Student: The target is the ribosomal silencing factor RsfS from Spirochaetota, with this sequence: MTDRLKVEEQEIVDISRECAQVLSEKKGLDIVIMDLRCVNSYLDYFLIATGNSRIHCRSMARDAEKFIHSKGLRQRNKPDYESGWIILDFNELIVHIFTHELREYYQLERLWGDATEITY

The starting binder is a nanobody: EVQLQESGGGLVQAGGSLRLSCAASGRTDIINFMGWFRQAPGKEREFVAEINLNGGSTYYADSVKGRFTISRDNAKNTVYLQMNSLKPEDTAVYYCAAFHVLSPWDKYWGQGTQVTVSS

What is the site like?

Tutor: On the target, it takes in helical residues R54, E101, L102, Y105, Y106, L108 and L111, strand residues F46, W85, I87, D89 and I94, and loop residues N40, L43 and R76. Numbering is sequential along each chain, with no antibody scheme. All structures here are predicted, and changes in binding are computed from them rather than measured.

Student: With the starting design as the reference, what does F33S in the binder's CDR1 do?

Tutor: It ranks worse. F33 rests against target Y105 and Y106, and with serine the binder cannot be placed reliably. A small polar side chain probably cannot replace the broad surface that a ring offers two tyrosines.

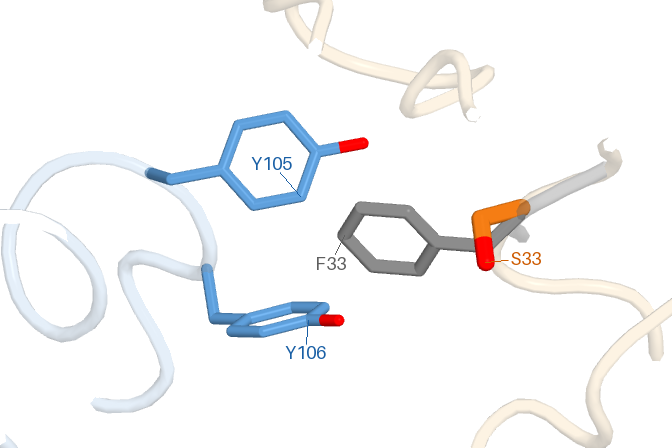
F33S overlaid on the reference pose, with the old side chain gray, the new one orange, and target Y105 and Y106 blue. Only one of the repeated predictions is pictured each time, with dashes for its possible hydrogen bonds; the discussion ignores those that don't recur across predictions.

Student: And F99H in CDR3?

Tutor: This variant is predicted to bind more weakly. F99 contacts target Y106, whereas histidine leaves the complex uncertain. Histidine keeps a ring but is smaller and more polar, which may suit this aromatic patch less well.

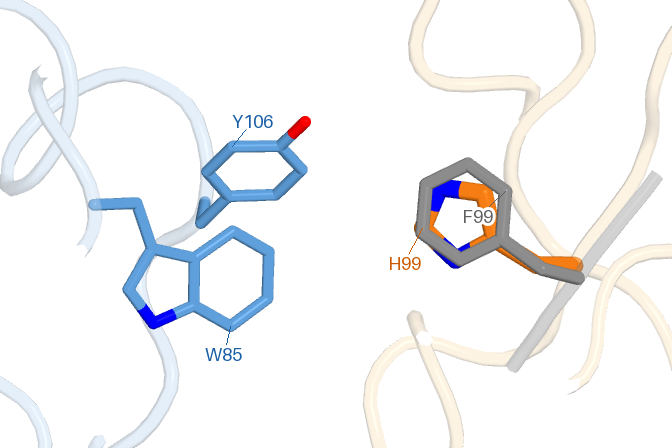
F99H with target W85 and Y106.

Student: What about N32F in CDR1?

Tutor: It is predicted to be harmful. N32 only grazes target L111, and phenylalanine yields no dependable binding arrangement. A nearby leucine does not guarantee a gain from added hydrophobic bulk, though that faint contact does not explain the loss.

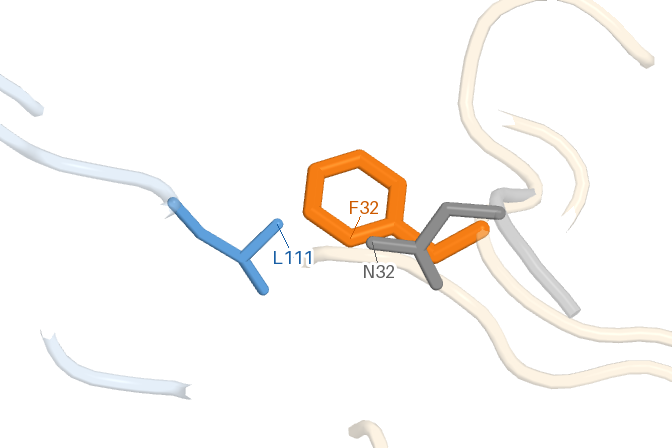
N32F with target L111.

Student: How does I30S, in the same loop, fare?

Tutor: The modelled interface improves, and this variant becomes the reference. Neither isoleucine nor serine touches the target consistently, and binder E50 actually loses its packing against target Y105. The contacts do not account for the gain.

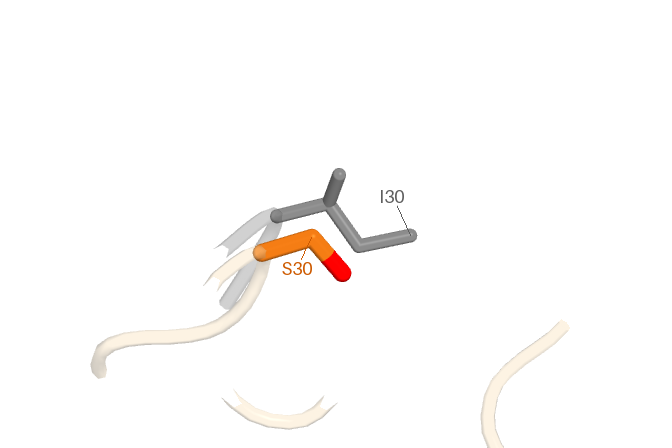
I30S, with no target residue near enough to draw.

Student: What happens with N54D in CDR2?

Tutor: It is predicted to be harmless, ranking about the same, and is not carried forward. Neither residue has a lasting contact with the target, which may be why the added negative charge matters little.

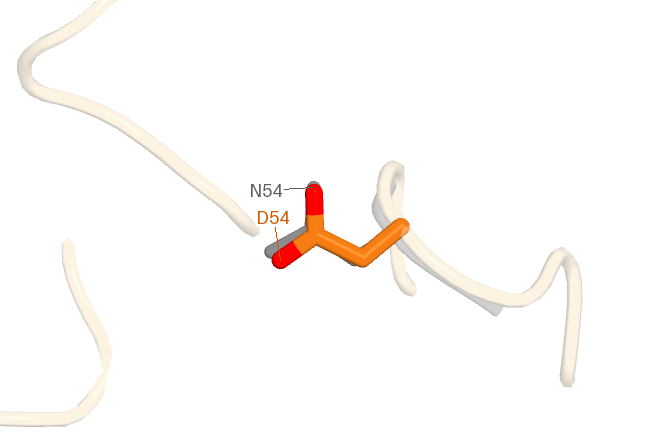
N54D, with no target residue close enough to show.

Student: And Y59A, also in CDR2?

Tutor: The modelled interface deteriorates sharply. In the reference, Y59 hydrogen-bonds to target R54 and lies against target E101, L102 and Y105. With alanine, the binder has no reliable placement. Ring and hydroxyl disappear together, so their contributions cannot be separated.

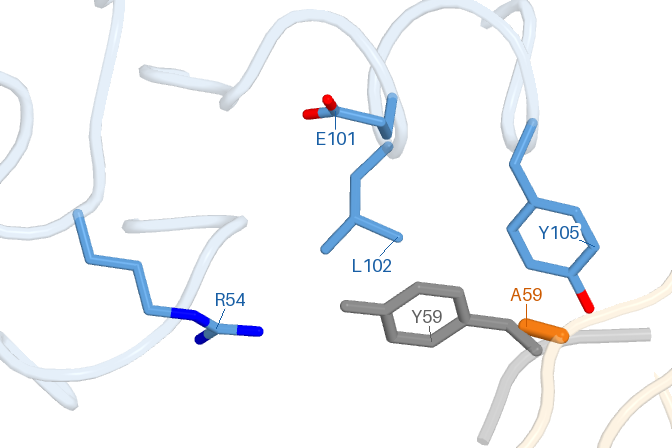
Y59A with target R54, E101, L102 and Y105.

Student: What does E50V do in that loop?

Tutor: It ranks far worse. E50 touches target Y106 and forms a hydrogen bond with it, while the valine variant gives no trustworthy complex. Valine's side chain cannot hydrogen-bond, a plausible cause of the loss.

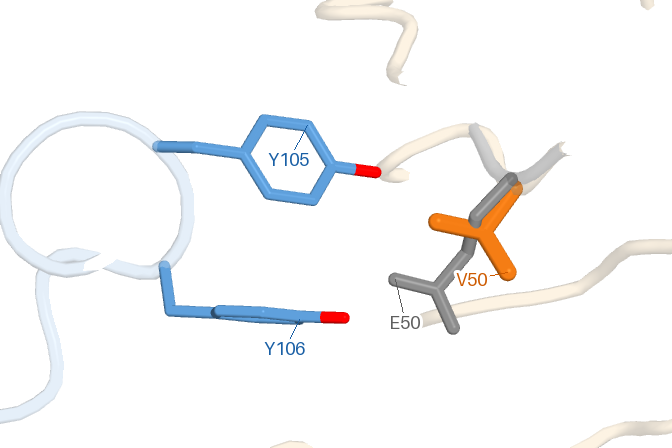
E50V overlaid on the reference pose, with target Y105 and Y106.

Student: Back in CDR1, how about F33V?

Tutor: Binding is predicted to be much weaker. The phenylalanine's contacts with target Y105 and Y106 give way to an unresolved arrangement. Valine is hydrophobic but short and branched, so hydrophobicity alone seems insufficient here.

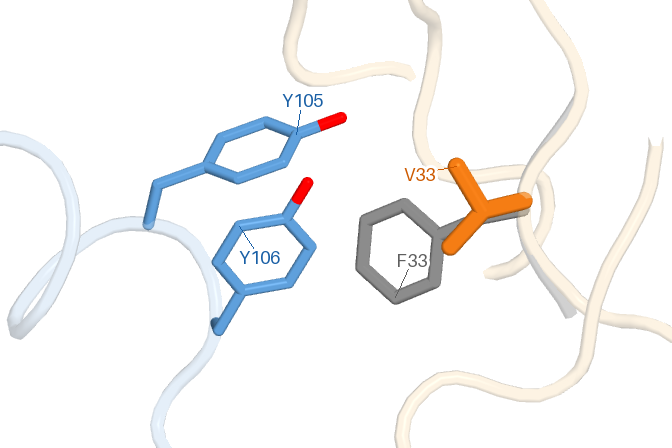
F33V with target Y105 and Y106.

Student: How does E50I compare with the reference?

Tutor: It is predicted to be very harmful. Isoleucine cannot supply the hydrogen bond to target Y106, and the binder's position becomes uncertain. Together with valine, this suggests that the position needs a polar partner for the tyrosine.

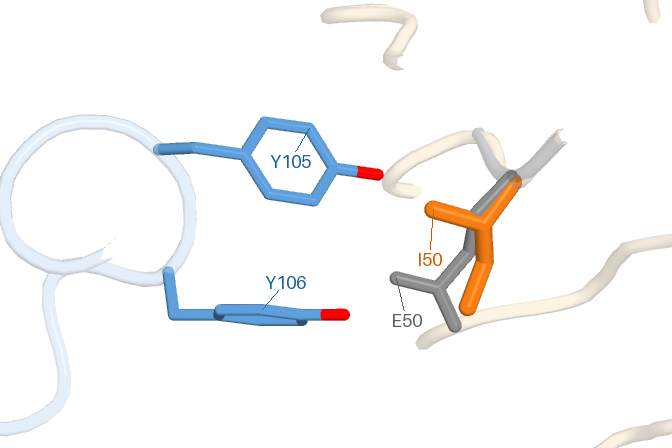
E50I superimposed on the reference pose, with target Y105 and Y106.

Student: What about P104R in CDR3?

Tutor: That variant ranks far worse. P104 nestles against target W85 and I87, and no convincing complex emerges with arginine. A long, charged side chain is probably a poor match for this nonpolar surface, and removing proline may also loosen the loop.

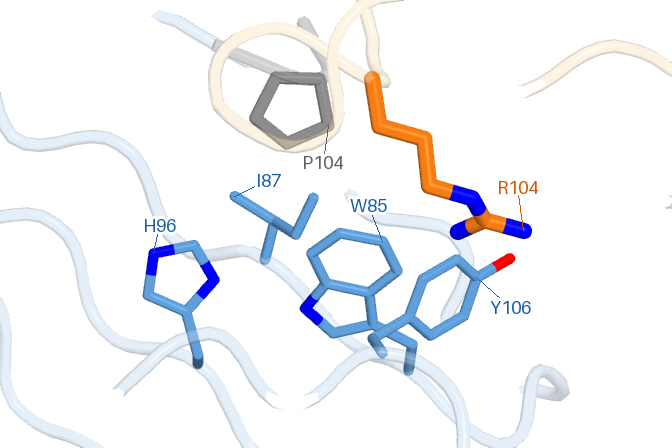
P104R with target W85, I87, H96 and Y106.

Student: And E50D in CDR2?

Tutor: It is predicted to bind much more tightly, so the reference now carries I30S+E50D. Where E50 engages only target Y106, D50 packs against and hydrogen-bonds to both Y105 and Y106, with a backbone hydrogen bond to Y105 as well. Aspartate keeps the carboxylate on a chain one carbon shorter, which may fit the tyrosine pair better. E50 makes the same kinds of contact in the starting design, however, so the advantage may lie in their geometry.

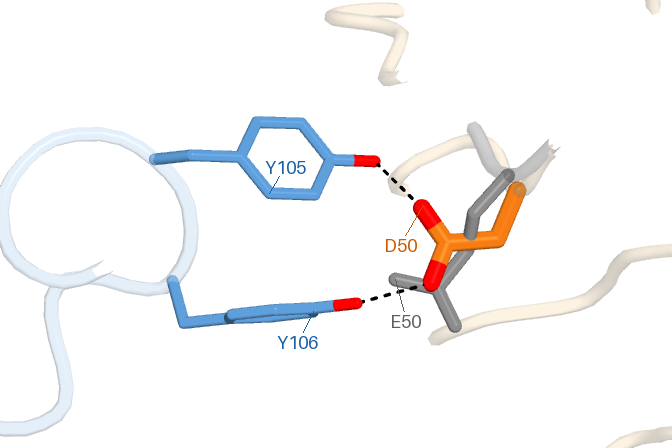
E50D with target Y105 and Y106.

Student: What does P104I do to this reference?

Tutor: The modelled interface deteriorates. Isoleucine still meets target W85 and I87, as proline does, but binder S57 loses its backbone hydrogen bond to target Y105. Proline's compact, rigid ring may help seat the binder in a way that preserves contacts in another loop.

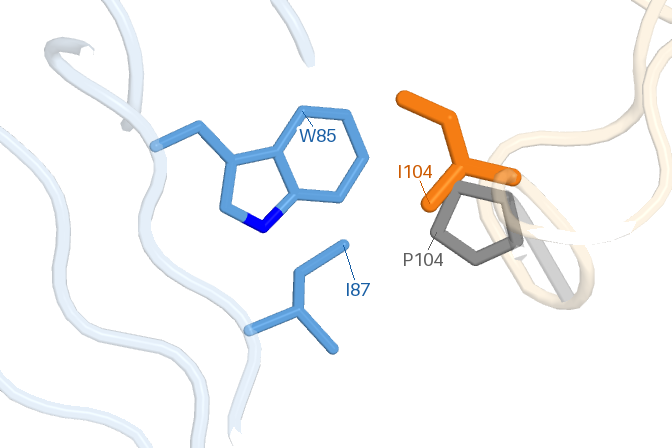
P104I with target W85 and I87.

Student: How does P104R behave with D50 present?

Tutor: It is predicted to be strongly harmful here too. Arginine gives up proline's contacts with target W85 and I87 without finding a stable partner, and binder W105 loses touch with target L43. The disturbance thus appears to spread to the neighboring residue.

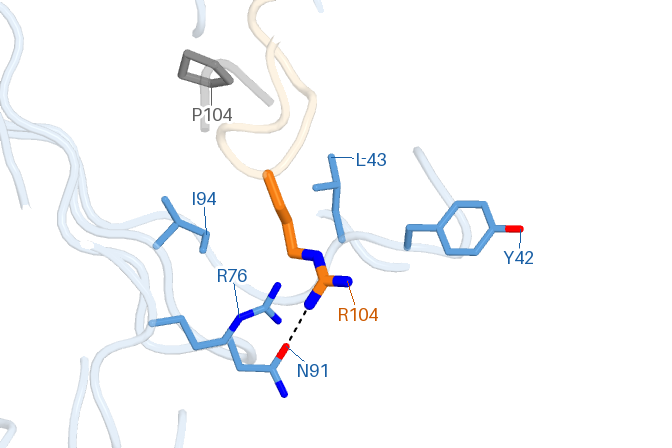
P104R with the reference binder overlaid on the variant's pose, showing target Y42, L43, R76, N91 and I94.

Student: What about L102Y in the binder's CDR3?

Tutor: It ranks worse. The leucine sits against target L43, F46 and L111. Tyrosine keeps L43 and L111 and gains both packing and a hydrogen bond with target W112, but loses F46. The backbone hydrogen bond between binder S57 and target Y105 also goes. The new contacts apparently do not repay those losses.

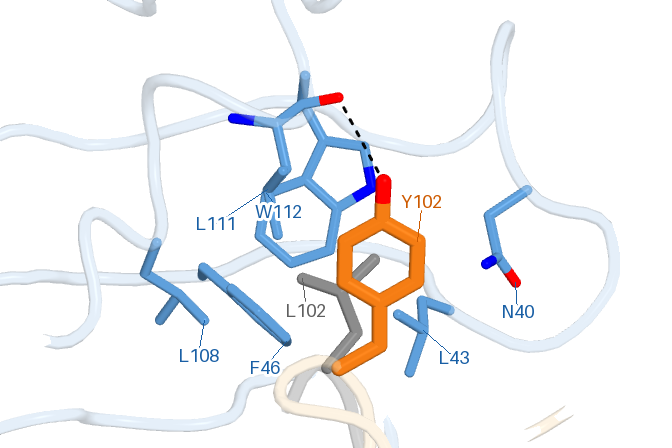
Binder L102Y with target N40, L43, F46, L108, L111 and W112.

Student: And F33I in CDR1?

Tutor: Weaker binding is predicted. Phenylalanine spans target Y105 and Y106, while isoleucine reaches only Y106. Binder L102 picks up a contact with target L108, but that seems not to compensate.

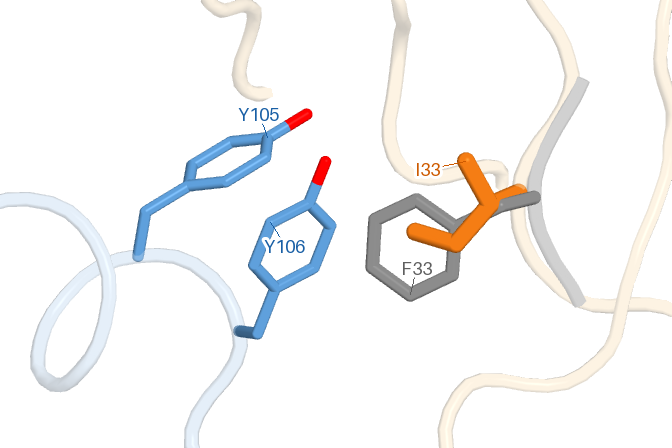
F33I with target Y105 and Y106.

Student: How does F33L fare?

Tutor: The modelled interface deteriorates greatly. With leucine replacing the ring that touches target Y105 and Y106, the binder's placement is unreliable. Serine, valine, isoleucine and leucine all fall short of phenylalanine, suggesting that a flat aromatic face matters, though the contacts do not explain why the penalties differ.

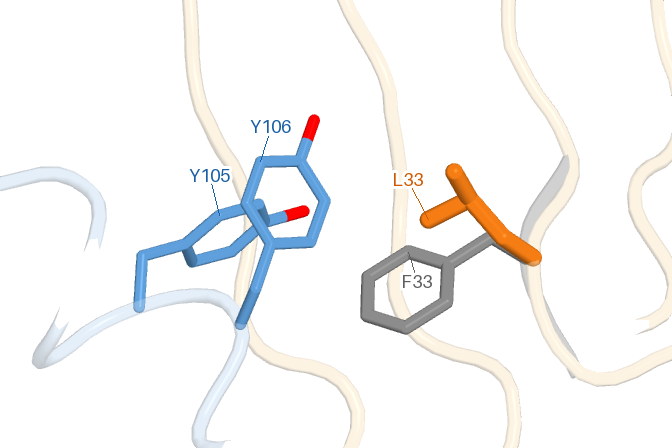
F33L laid over the reference pose, with target Y105 and Y106.

Student: Which design is best overall?

Tutor: The one carrying I30S+E50D, which ranks far better than the start. Its predicted interface is moderately confident, and whether it really binds is unknown. Its sequence is: EVQLQESGGGLVQAGGSLRLSCAASGRTDSINFMGWFRQAPGKEREFVADINLNGGSTYYADSVKGRFTISRDNAKNTVYLQMNSLKPEDTAVYYCAAFHVLSPWDKYWGQGTQVTVSS

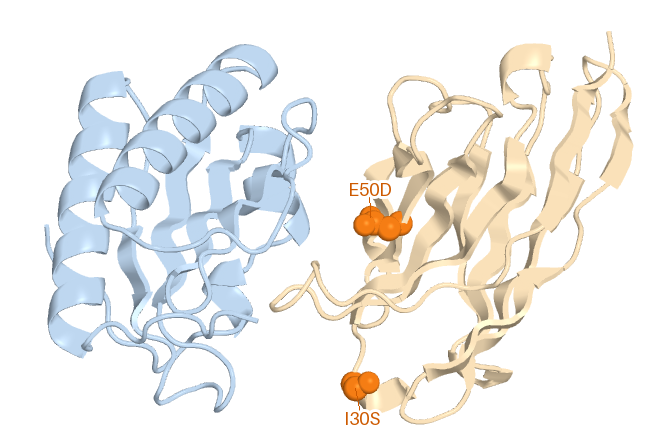
The whole final complex, with the target pale blue, the binder pale orange, and the I30S and E50D side chains as orange spheres.

Student: So what does this target want from a binder?

Tutor: The predictions favor surrounding target Y105 and Y106 with aromatic rings and a short acidic side chain: binder F33 and D50 against both tyrosines, Y59 against Y105 and nearby helical residues, and S57 adding a backbone hydrogen bond.

They also favor a hydrophobic CDR3. In the final model, binder F99, V101 and P104 meet target W85, binder L102 covers target L43, F46 and L111, and binder W105 lies against target L43, I87 and I94. The roles of S57, V101 and W105 rest on contacts alone, since no substitution tests them. Away from the interface, serine is preferred to isoleucine at binder position 30, and position 54 accepts asparagine or aspartate.

In the binder, the predictions argue against losing the ring at 33 or 59, nonpolar branched residues at 50, phenylalanine at 32, histidine at 99, tyrosine at 102, and replacing the proline at 104, especially with arginine.